# Refining a minibinder against a bacterial NADH-quinone oxidoreductase

Target, a bacterial NADH-quinone oxidoreductase sequence: MGLSEPLARVAAEARARFGGALLAVETDRGELTLRVGSRDLLALLAWARGAGFPMLTDISGVDGLGLGWQPRFRVSYHLLSLEQGQRLRVQADTAEDAAGPSLPTVTGLWPLADWNEREVWDLMGIRFTEHPDLRRILLHEDYALGHPLRKDVPTRGIHDDNR

Starting binder, 69 residues: SDRERRRRARRRFLRRFRALKRRFRDAVDRATREIANFSKREFRRIAFRAQDRFIRELRRLTRAYEAAR

Computed backbone of the complex, before any changes:
């Protein structure tokens, strides 16, 4: 299934505006995915919101360990056009450093993202920088013992050690 | 213990939050599949009402979590 004309125009505009910052532009079953690195995520999402996709419907983490992804983790942002009902997926590669995978918070664009980002942190261990409630959680220091949806962590052995 | 209580509260919150997200997603997906039956104004209203319901229920869920942990 190919892209609708509105989504084809969105893809063309994204390529023109973001160029080499786009790591991939993918189509699957009529859904458009725009993939970027962590440095370009906020700019791309701000653009997409203004380009007709104002509603964020979901944020989900993806562990690419079994797929050999480098970086290992991605986060998908699912956006909805309120004019046409079209869906757009933005997928971000995490930044990787000694503290683990991270992305910038998108709560400045969608305050509701706060709780989705907490869910992704709890399940995948992806940090969202500048997130106010993640700072409070991180101050307890015990959460590093496991993230239940990582593919190398047994679900029965996962625990949360808050002090 | 307090640690065990906090763990139970956190697990319950996450389970309920995921269920709430599914209901929100399903409501939006239903409206989208039927978009030909709605004016642009009607579709927008349905989508925002689904989001408003999600926000209200999430606030209720958050208060229950804070009280239980």
């Amino acid at each position: 299934m190919g892209l609708s004309e509105p989504l084809a125009r969105v893809a063309a505009e994204a390529r023109a505006r973001f160029g080499g910052a786009l790591l991939a532009v993918e189509t699957d079953r009529g859904e458009l995915t725009l993939r970027v690195g962590s440095r370009d995520l906020l700019a791309l999402l701000a653009w997409a919101r203004g380009a007709g996709f104002p509603m964020l419907t979901d944020i989900s983490g993806v562990d690419g360990l079994g797929l050999g992804w480098q970086p290992r983790f991605r986060v998908s942002y699912h956006l909805l056009s309120l004019e046409q009902g079209q869906r757009l997926r933005v997928q971000a590669d995490t930044a990787e450093d000694a503290a683990g995978p991270s992305l910038p918070t998108v709560t400045g664009l969608w305050p509701l993202a706060d709780w989705n980002e907490r869910e992704v942190w709890d399940l995948m261990g992806i940090r969202f920088t500048e997130h106010p409630d993640l700072r409070r959680i991180l101050l307890h220091e015990d959460y590093a013992l496991g993230h239940p949806l990582r593919k190398d962590v047994p679900t029965r052995g996962i625990h949360d050690d808050n002090r | 213990s307090d640690r065990e209580r906090r763990r139970r509260a956190r697990r319950r919150f996450l389970r309920r939050f995921r269920a709430l997200k599914r209901r929100f997603r399903d409501a939006v997906d239903r409206a989208t599949r039927e978009i030909a039956n709605f004016s642009k104004r009607e579709f927008r209203r349905i989508a925002f009402r689904a989001q408003d319901r999600f926000i209200r229920e999430l606030r209720r869920l958050t208060r229950a979590y804070e009280a239980a942990r």

The binder begins with two helices laid across the target. Its F13, F17, F54, I55, L58 and T62 gather around the helical target residues L112 and W115, while its F24, A47, F48 and Q51 cover the strand carrying M55. Further along, binder F43 and R44 meet the target's L82 loop. Salt bridges join binder K21 to target D58 and E119, and binder R10 to target D122.

All structures and outcomes here are computed predictions, with no experimental confirmation. Each step makes one or two replacements in the incumbent, the best design so far, and is judged against it.

## Step 1: R25Y and R44K

With R25Y and R44K in place, the binder is predicted to underperform the incumbent. R25, on the first helix, only grazes target D58, and R44, on the second, rests against target L82. The variant has no reliable pose, so neither replacement can be singled out. Both are dropped.

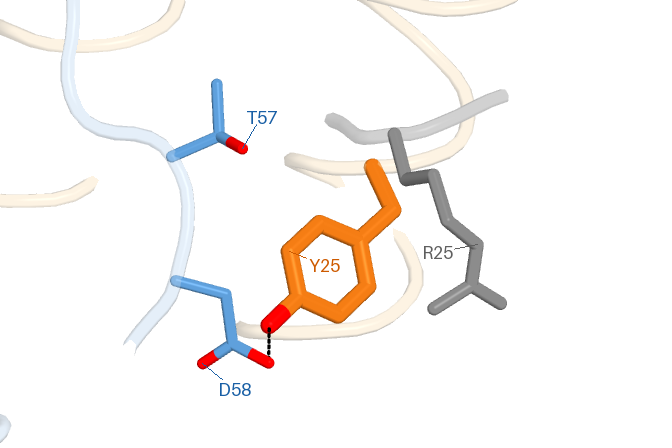
R25Y beside target T57 and D58, with the old side chain gray, the new one orange and target residues blue. The close-ups each come from a single predicted structure, whose polar contacts are dashed; only those that persist from model to model count as bonds in the text.

## Step 2: R7A and Q51N

My guess from the prediction is that R7A and Q51N weaken binding. R7 has no lasting target contact, whereas Q51 lies against target M55. Asparagine keeps the amide but shortens its reach, which may matter, although the model finds no convincing pose to inspect. The incumbent stays.

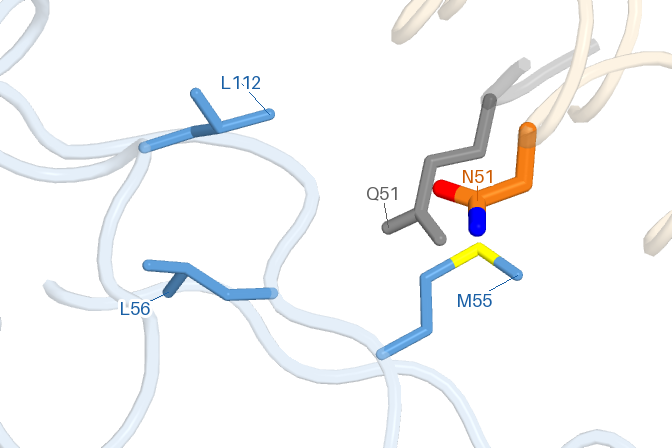
Q51N with target M55, L56 and L112.

## Step 3: F24L and L58F

With F24L and L58F, the binder's predicted hold loosens sharply. F24 covers target M55 and T57, and L58 leans on target W115. Both positions stay hydrophobic, so the loss suggests that shape matters at one or both. No dependable pose emerges, and the pair is discarded.

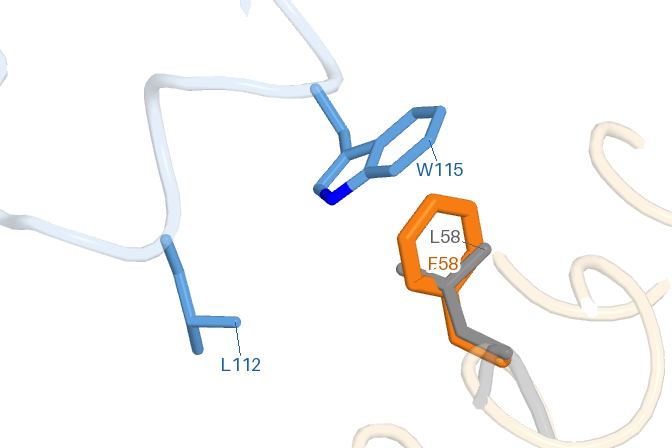
L58F with target L112 and W115.

## Step 4: F13I and F54K

The F13I and F54K variant is predicted to bind far less tightly than the incumbent. The original rings pack against target W115 and L112, respectively. Losing both, and putting a charge beside a leucine, plausibly disrupts this hydrophobic patch. The variant's placement is uncertain, and it is set aside.

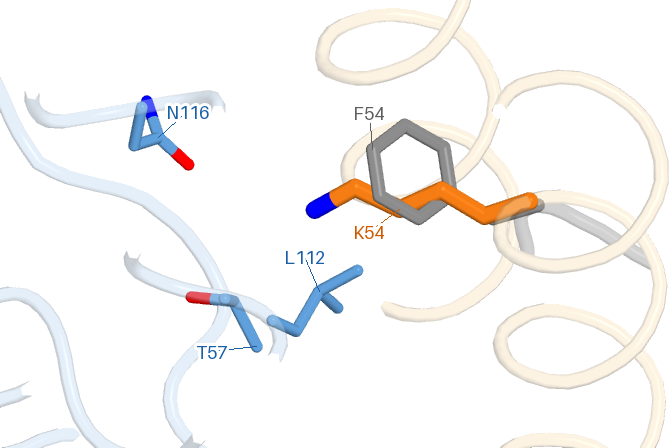
F54K with target T57, L112 and N116, the variant laid onto the earlier design's pose.

## Step 5: Q51K

Per the model, Q51K probably impairs recognition of the target. This replacement comes alone, so the loss belongs to position 51. A charged amine may suit the surface of target M55 less well than a neutral amide, though there is no trustworthy pose to check. Glutamine stays.

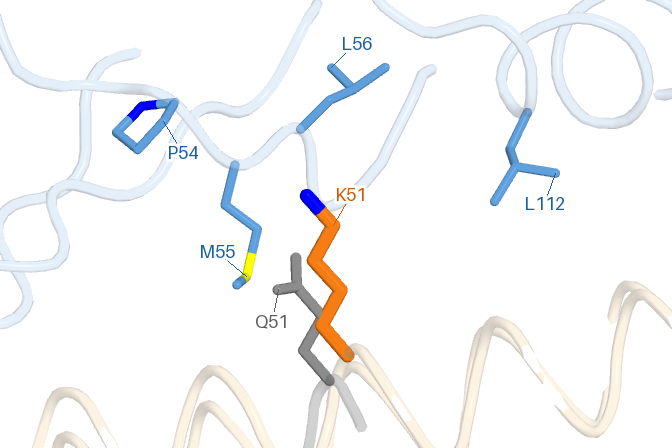
Q51K with target P54, M55, L56 and L112.

## Step 6: R10Y and F43I

According to the structural model, R10Y and F43I decrease binding. Tyrosine cannot reproduce R10's salt bridge with target D122, and isoleucine offers less surface than the ring lying on target L82 and G85. Either could be responsible, and the pose is unresolved. Neither is kept.

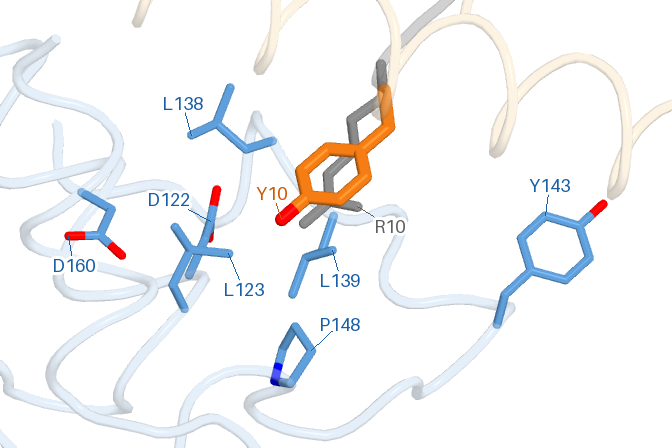
R10Y with nearby target residues including D122, L123 and L138.

## Step 7: R7N and F24Y

With R7N and F24Y in place, the modelled binder falls short of the incumbent. Position 7 remains free of steady contacts, and Y24 touches target M55 and T57 as phenylalanine did. However, the binder shifts and its F48 leaves target M55. That may account for the loss, and the incumbent stands.

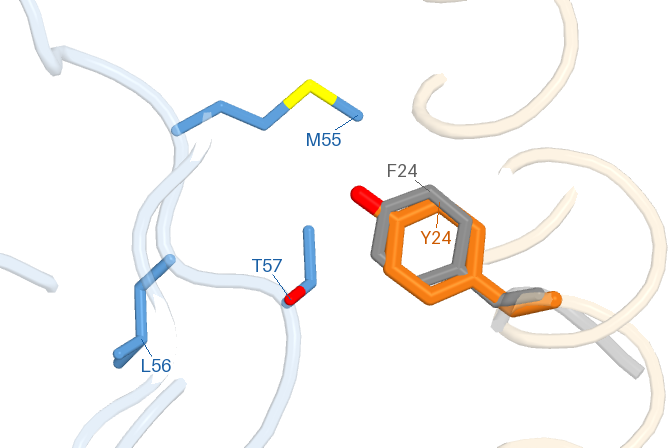
F24Y with target M55, L56 and T57, the old binder laid onto the new pose.

## Step 8: F17Y

F17Y is expected to strengthen binding. The first-helix ring still packs against target W115, N116 and E119, and now also hydrogen bonds to the backbone of N116. Binder R18 and R25 pick up contacts with target L123 and D58. The likely lesson is that a ring beside polar groups can profit from a hydroxyl without giving up its packing. This variant becomes the incumbent.

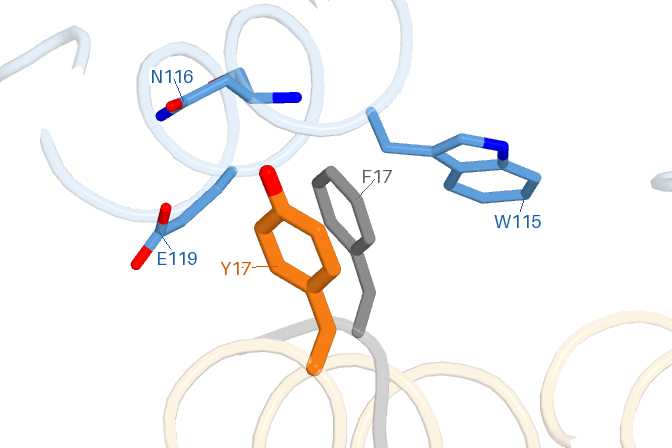
F17Y with target W115, N116 and E119.

## Step 9: F13Y and R69L

With F13Y and R69L, the predicted hold loosens. The pose changes, taking position 13 from target W115 to I137 and L138, while the binder's terminal residue stays unengaged. Binder Y17 gains a hydrogen bond to target E119 but leaves W115, and R10 loses its bridge to target D122. The new contacts apparently fail to repay the old, so both replacements are dropped.

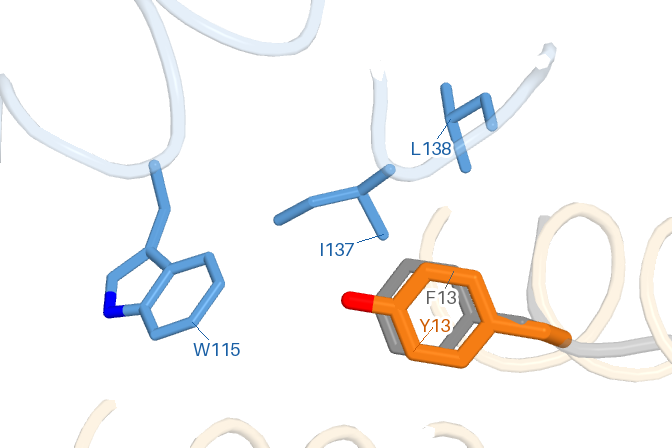
F13Y with target W115, I137 and L138, the old binder laid onto the new pose.

## Step 10: Y17K and F24L

The complex with Y17K and F24L is predicted to be much weaker than the incumbent's. The pair removes the ring that meets target W115, N116 and E119, and the one resting on target T57. Slimmer side chains may leave both patches poorly covered, but no credible pose is available. Both rings stay.

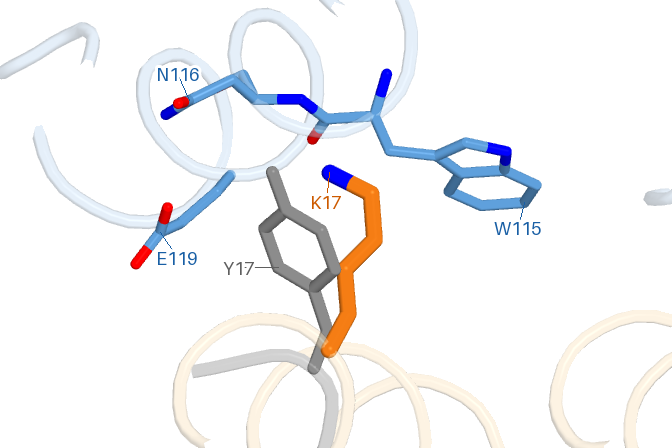
Y17K with target W115, N116 and E119, the variant laid onto the earlier design's pose.

## Step 11: Q51N

Per the model, Q51N probably impairs recognition severely. Glutamine reaches target M55 and L112, whereas asparagine reaches only M55. The binder also moves, separating its L14, Y17 and R18 from target E119, N116 and L123, respectively. Together with step 5, this suggests that position 51 needs both length and neutrality. Q51 is retained.

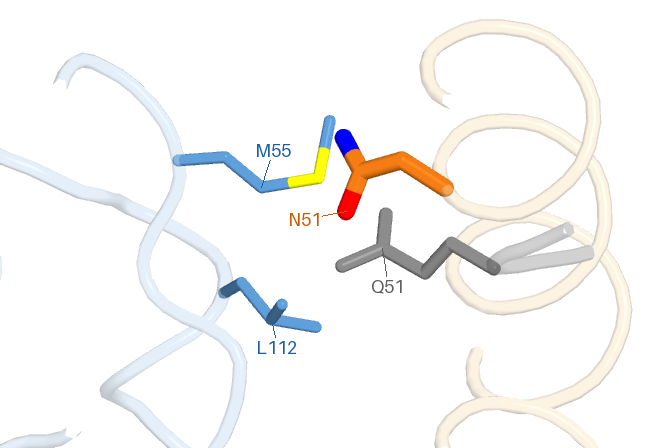
Q51N with target M55 and L112.

## Step 12: L14S and T62D

According to the structural model, L14S and T62D greatly increase binding. L14 lay against acidic target E119 and D122; in a shifted pose, S14 meets target L138 and hydrogen bonds to its backbone. On the second helix, D62 turns simple packing on target W115 into a hydrogen bond and adds a salt bridge with target R118.

Binder R3, R7 and R10 now engage target D142, H140 and the I137 backbone. Some contacts go, including R10's bridge to D122, F13's packing on W115 and Y17's bond to N116. Engaging this target loop seems to outweigh them, though credit cannot be divided between the replacements. Both are carried forward.

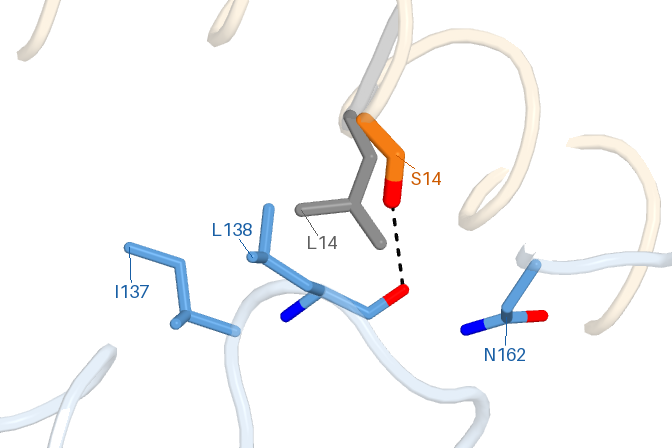
L14S with target I137, L138 and N162, the old binder laid onto the new pose.

## Step 13: R7Y and K21E

With R7Y and K21E in place, the binder is predicted to fall far below the incumbent. Y7 still touches target H140 but loses arginine's hydrogen bond. E21 puts a negative charge beside target D58 and E119, where lysine formed salt bridges. That repulsion is the likelier culprit, although it is not tested alone. The pair is rejected.

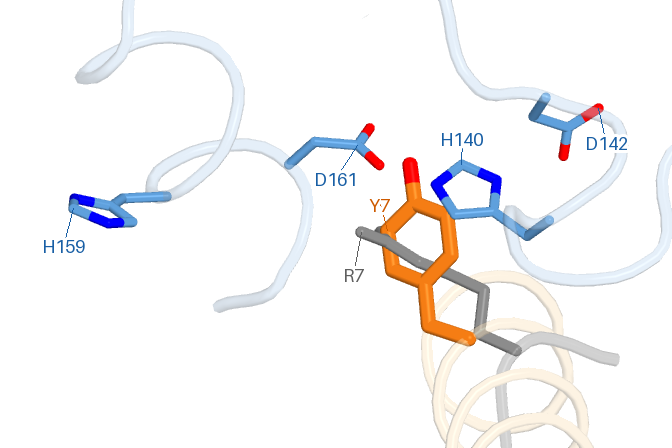
R7Y with target H140, D142, H159 and D161.

## Step 14: R10Y

I expect R10Y to weaken binding. R10 runs along the target loop from I137 to H140 and hydrogen bonds to the I137 backbone, while tyrosine touches only L138. Arginine's reach and bonding appear to be worth its uncomfortable proximity to the positive target R118 and R135. R10 stays.

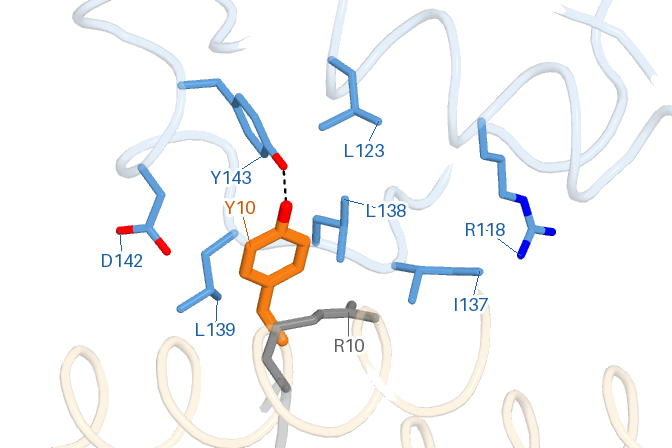
R10Y with target R118, I137, L138, L139 and neighboring residues.

## Step 15: F13Y and R25L

With F13Y and R25L, the predicted hold tightens. Y13 keeps phenylalanine's contact with target I137, and L25 settles on target T57, where arginine had no steady partner. Binder S14 loses its backbone hydrogen bond. The added packing may explain the gain, but neither replacement is isolated. Unlike in step 9, F13Y enters a design whose position 13 already faces I137. This variant becomes the incumbent.

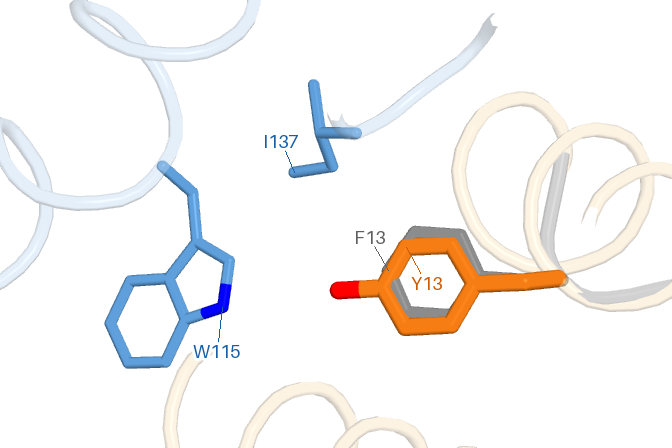
F13Y with target W115 and I137.

## Step 16: R3P and R59Q

The R3P and R59Q variant is predicted to bind about as tightly as the incumbent. Proline gives up the salt bridge to target D142, while Q59 packs against target W115 as arginine did. That bridge, near the binder's tip, may therefore contribute little. With no clear gain, the incumbent remains.

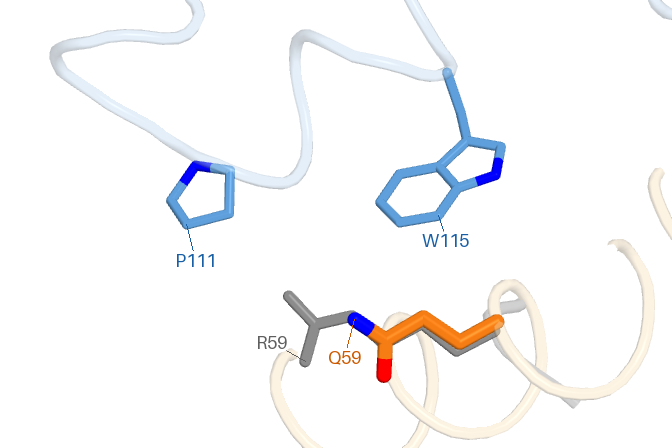
R59Q with target P111 and W115.

## Step 17: Y17K and F48L

Per the model, Y17K and F48L probably do major damage to recognition. Y17 now spans target W115, E119, I137 and L138 and hydrogen bonds to E119; lysine keeps only packing on E119. Position 48 moves from target M55 to L82, and the shifted binder loses R7's contact with target H140. As in step 10, lysine seems a poor substitute for the ring, though again it does not come alone. Both are discarded.

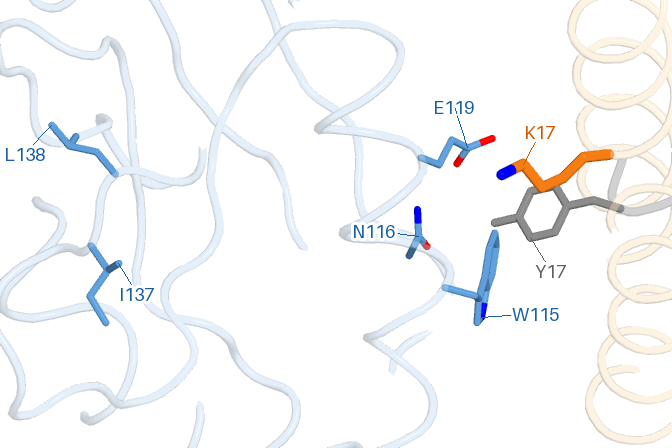
Y17K with target W115, N116, E119, I137 and L138.

## Step 18: F24Y and K40E

According to the structural model, F24Y and K40E leave binding essentially unaffected. Y24 keeps target T57 and L112, adds M55 and hydrogen bonds to the T57 backbone. Meanwhile, E40 forfeits lysine's salt bridge with target E83, and binder L25 leaves T57. Gains and losses may cancel, and neither replacement is adopted.

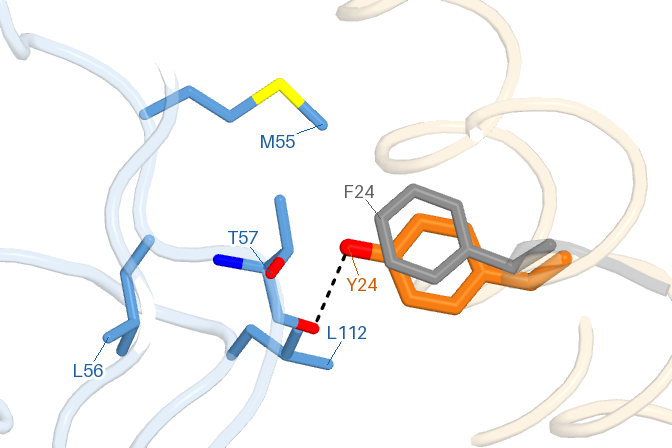
F24Y with target M55, L56, T57 and L112.

## Step 19: Q51W and L58F

With Q51W and L58F in place, the binder is predicted to underperform the incumbent badly. Q51 packs on target M55 and by now hydrogen bonds to the L56 backbone, while L58 rests on target W115. Larger rings may crowd these sites, though the model gives no firm pose to show it. The incumbent is unchanged.

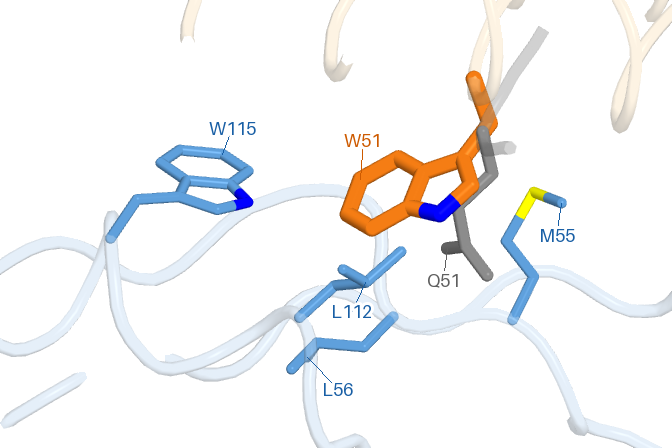
Q51W with target M55, L56, L112 and W115.

## The resulting design

The best design comes from step 15 and carries F13Y, L14S, Y17 from the F17Y replacement, R25L and T62D. It is predicted to bind far better than the start, with a confidently modelled interface.

Final binder: SDRERRRRARRRYSRRYRALKRRFLDAVDRATREIANFSKREFRRIAFRAQDRFIRELRRLDRAYEAAR

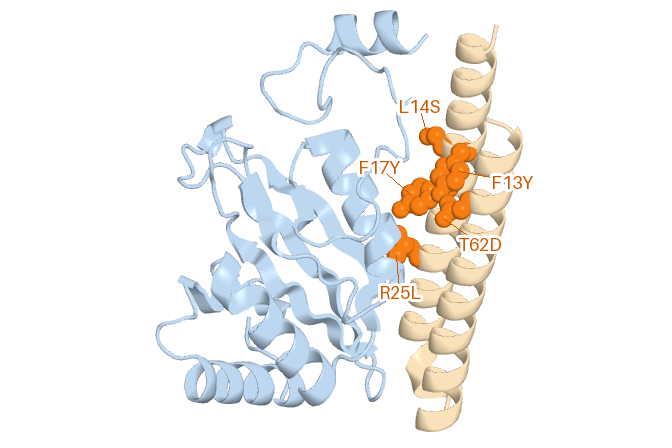
The whole final complex, with the target pale blue, the binder pale orange and side chains that differ from the start as orange spheres.

## What this target wants

The predictions favor hydrophobic cover over target M55, T57, L112 and W115, supplied by binder F24, L25, F48, F54, I55 and L58, with F43 on the L82 loop. Two individually tested positions combine packing with hydrogen bonding: tyrosine at 17, between target W115 and the I137 loop, and glutamine at 51, against M55 and the L56 backbone.

They also favor engaging the target loop from I137 to H140, with arginine at binder position 10, a ring at 13 and a small polar residue at 14. That serine is supported only together with aspartate at 62, which bonds to target W115. A positive residue at 21 complements target D58 and E119.

The predictions argue against shortening or charging Q51 and against tyrosine at 10. On the weaker evidence of paired replacements, they also disfavor an acid at 21, lysine at 17 or 54, leucine at 24 or 48, and phenylalanine at 58.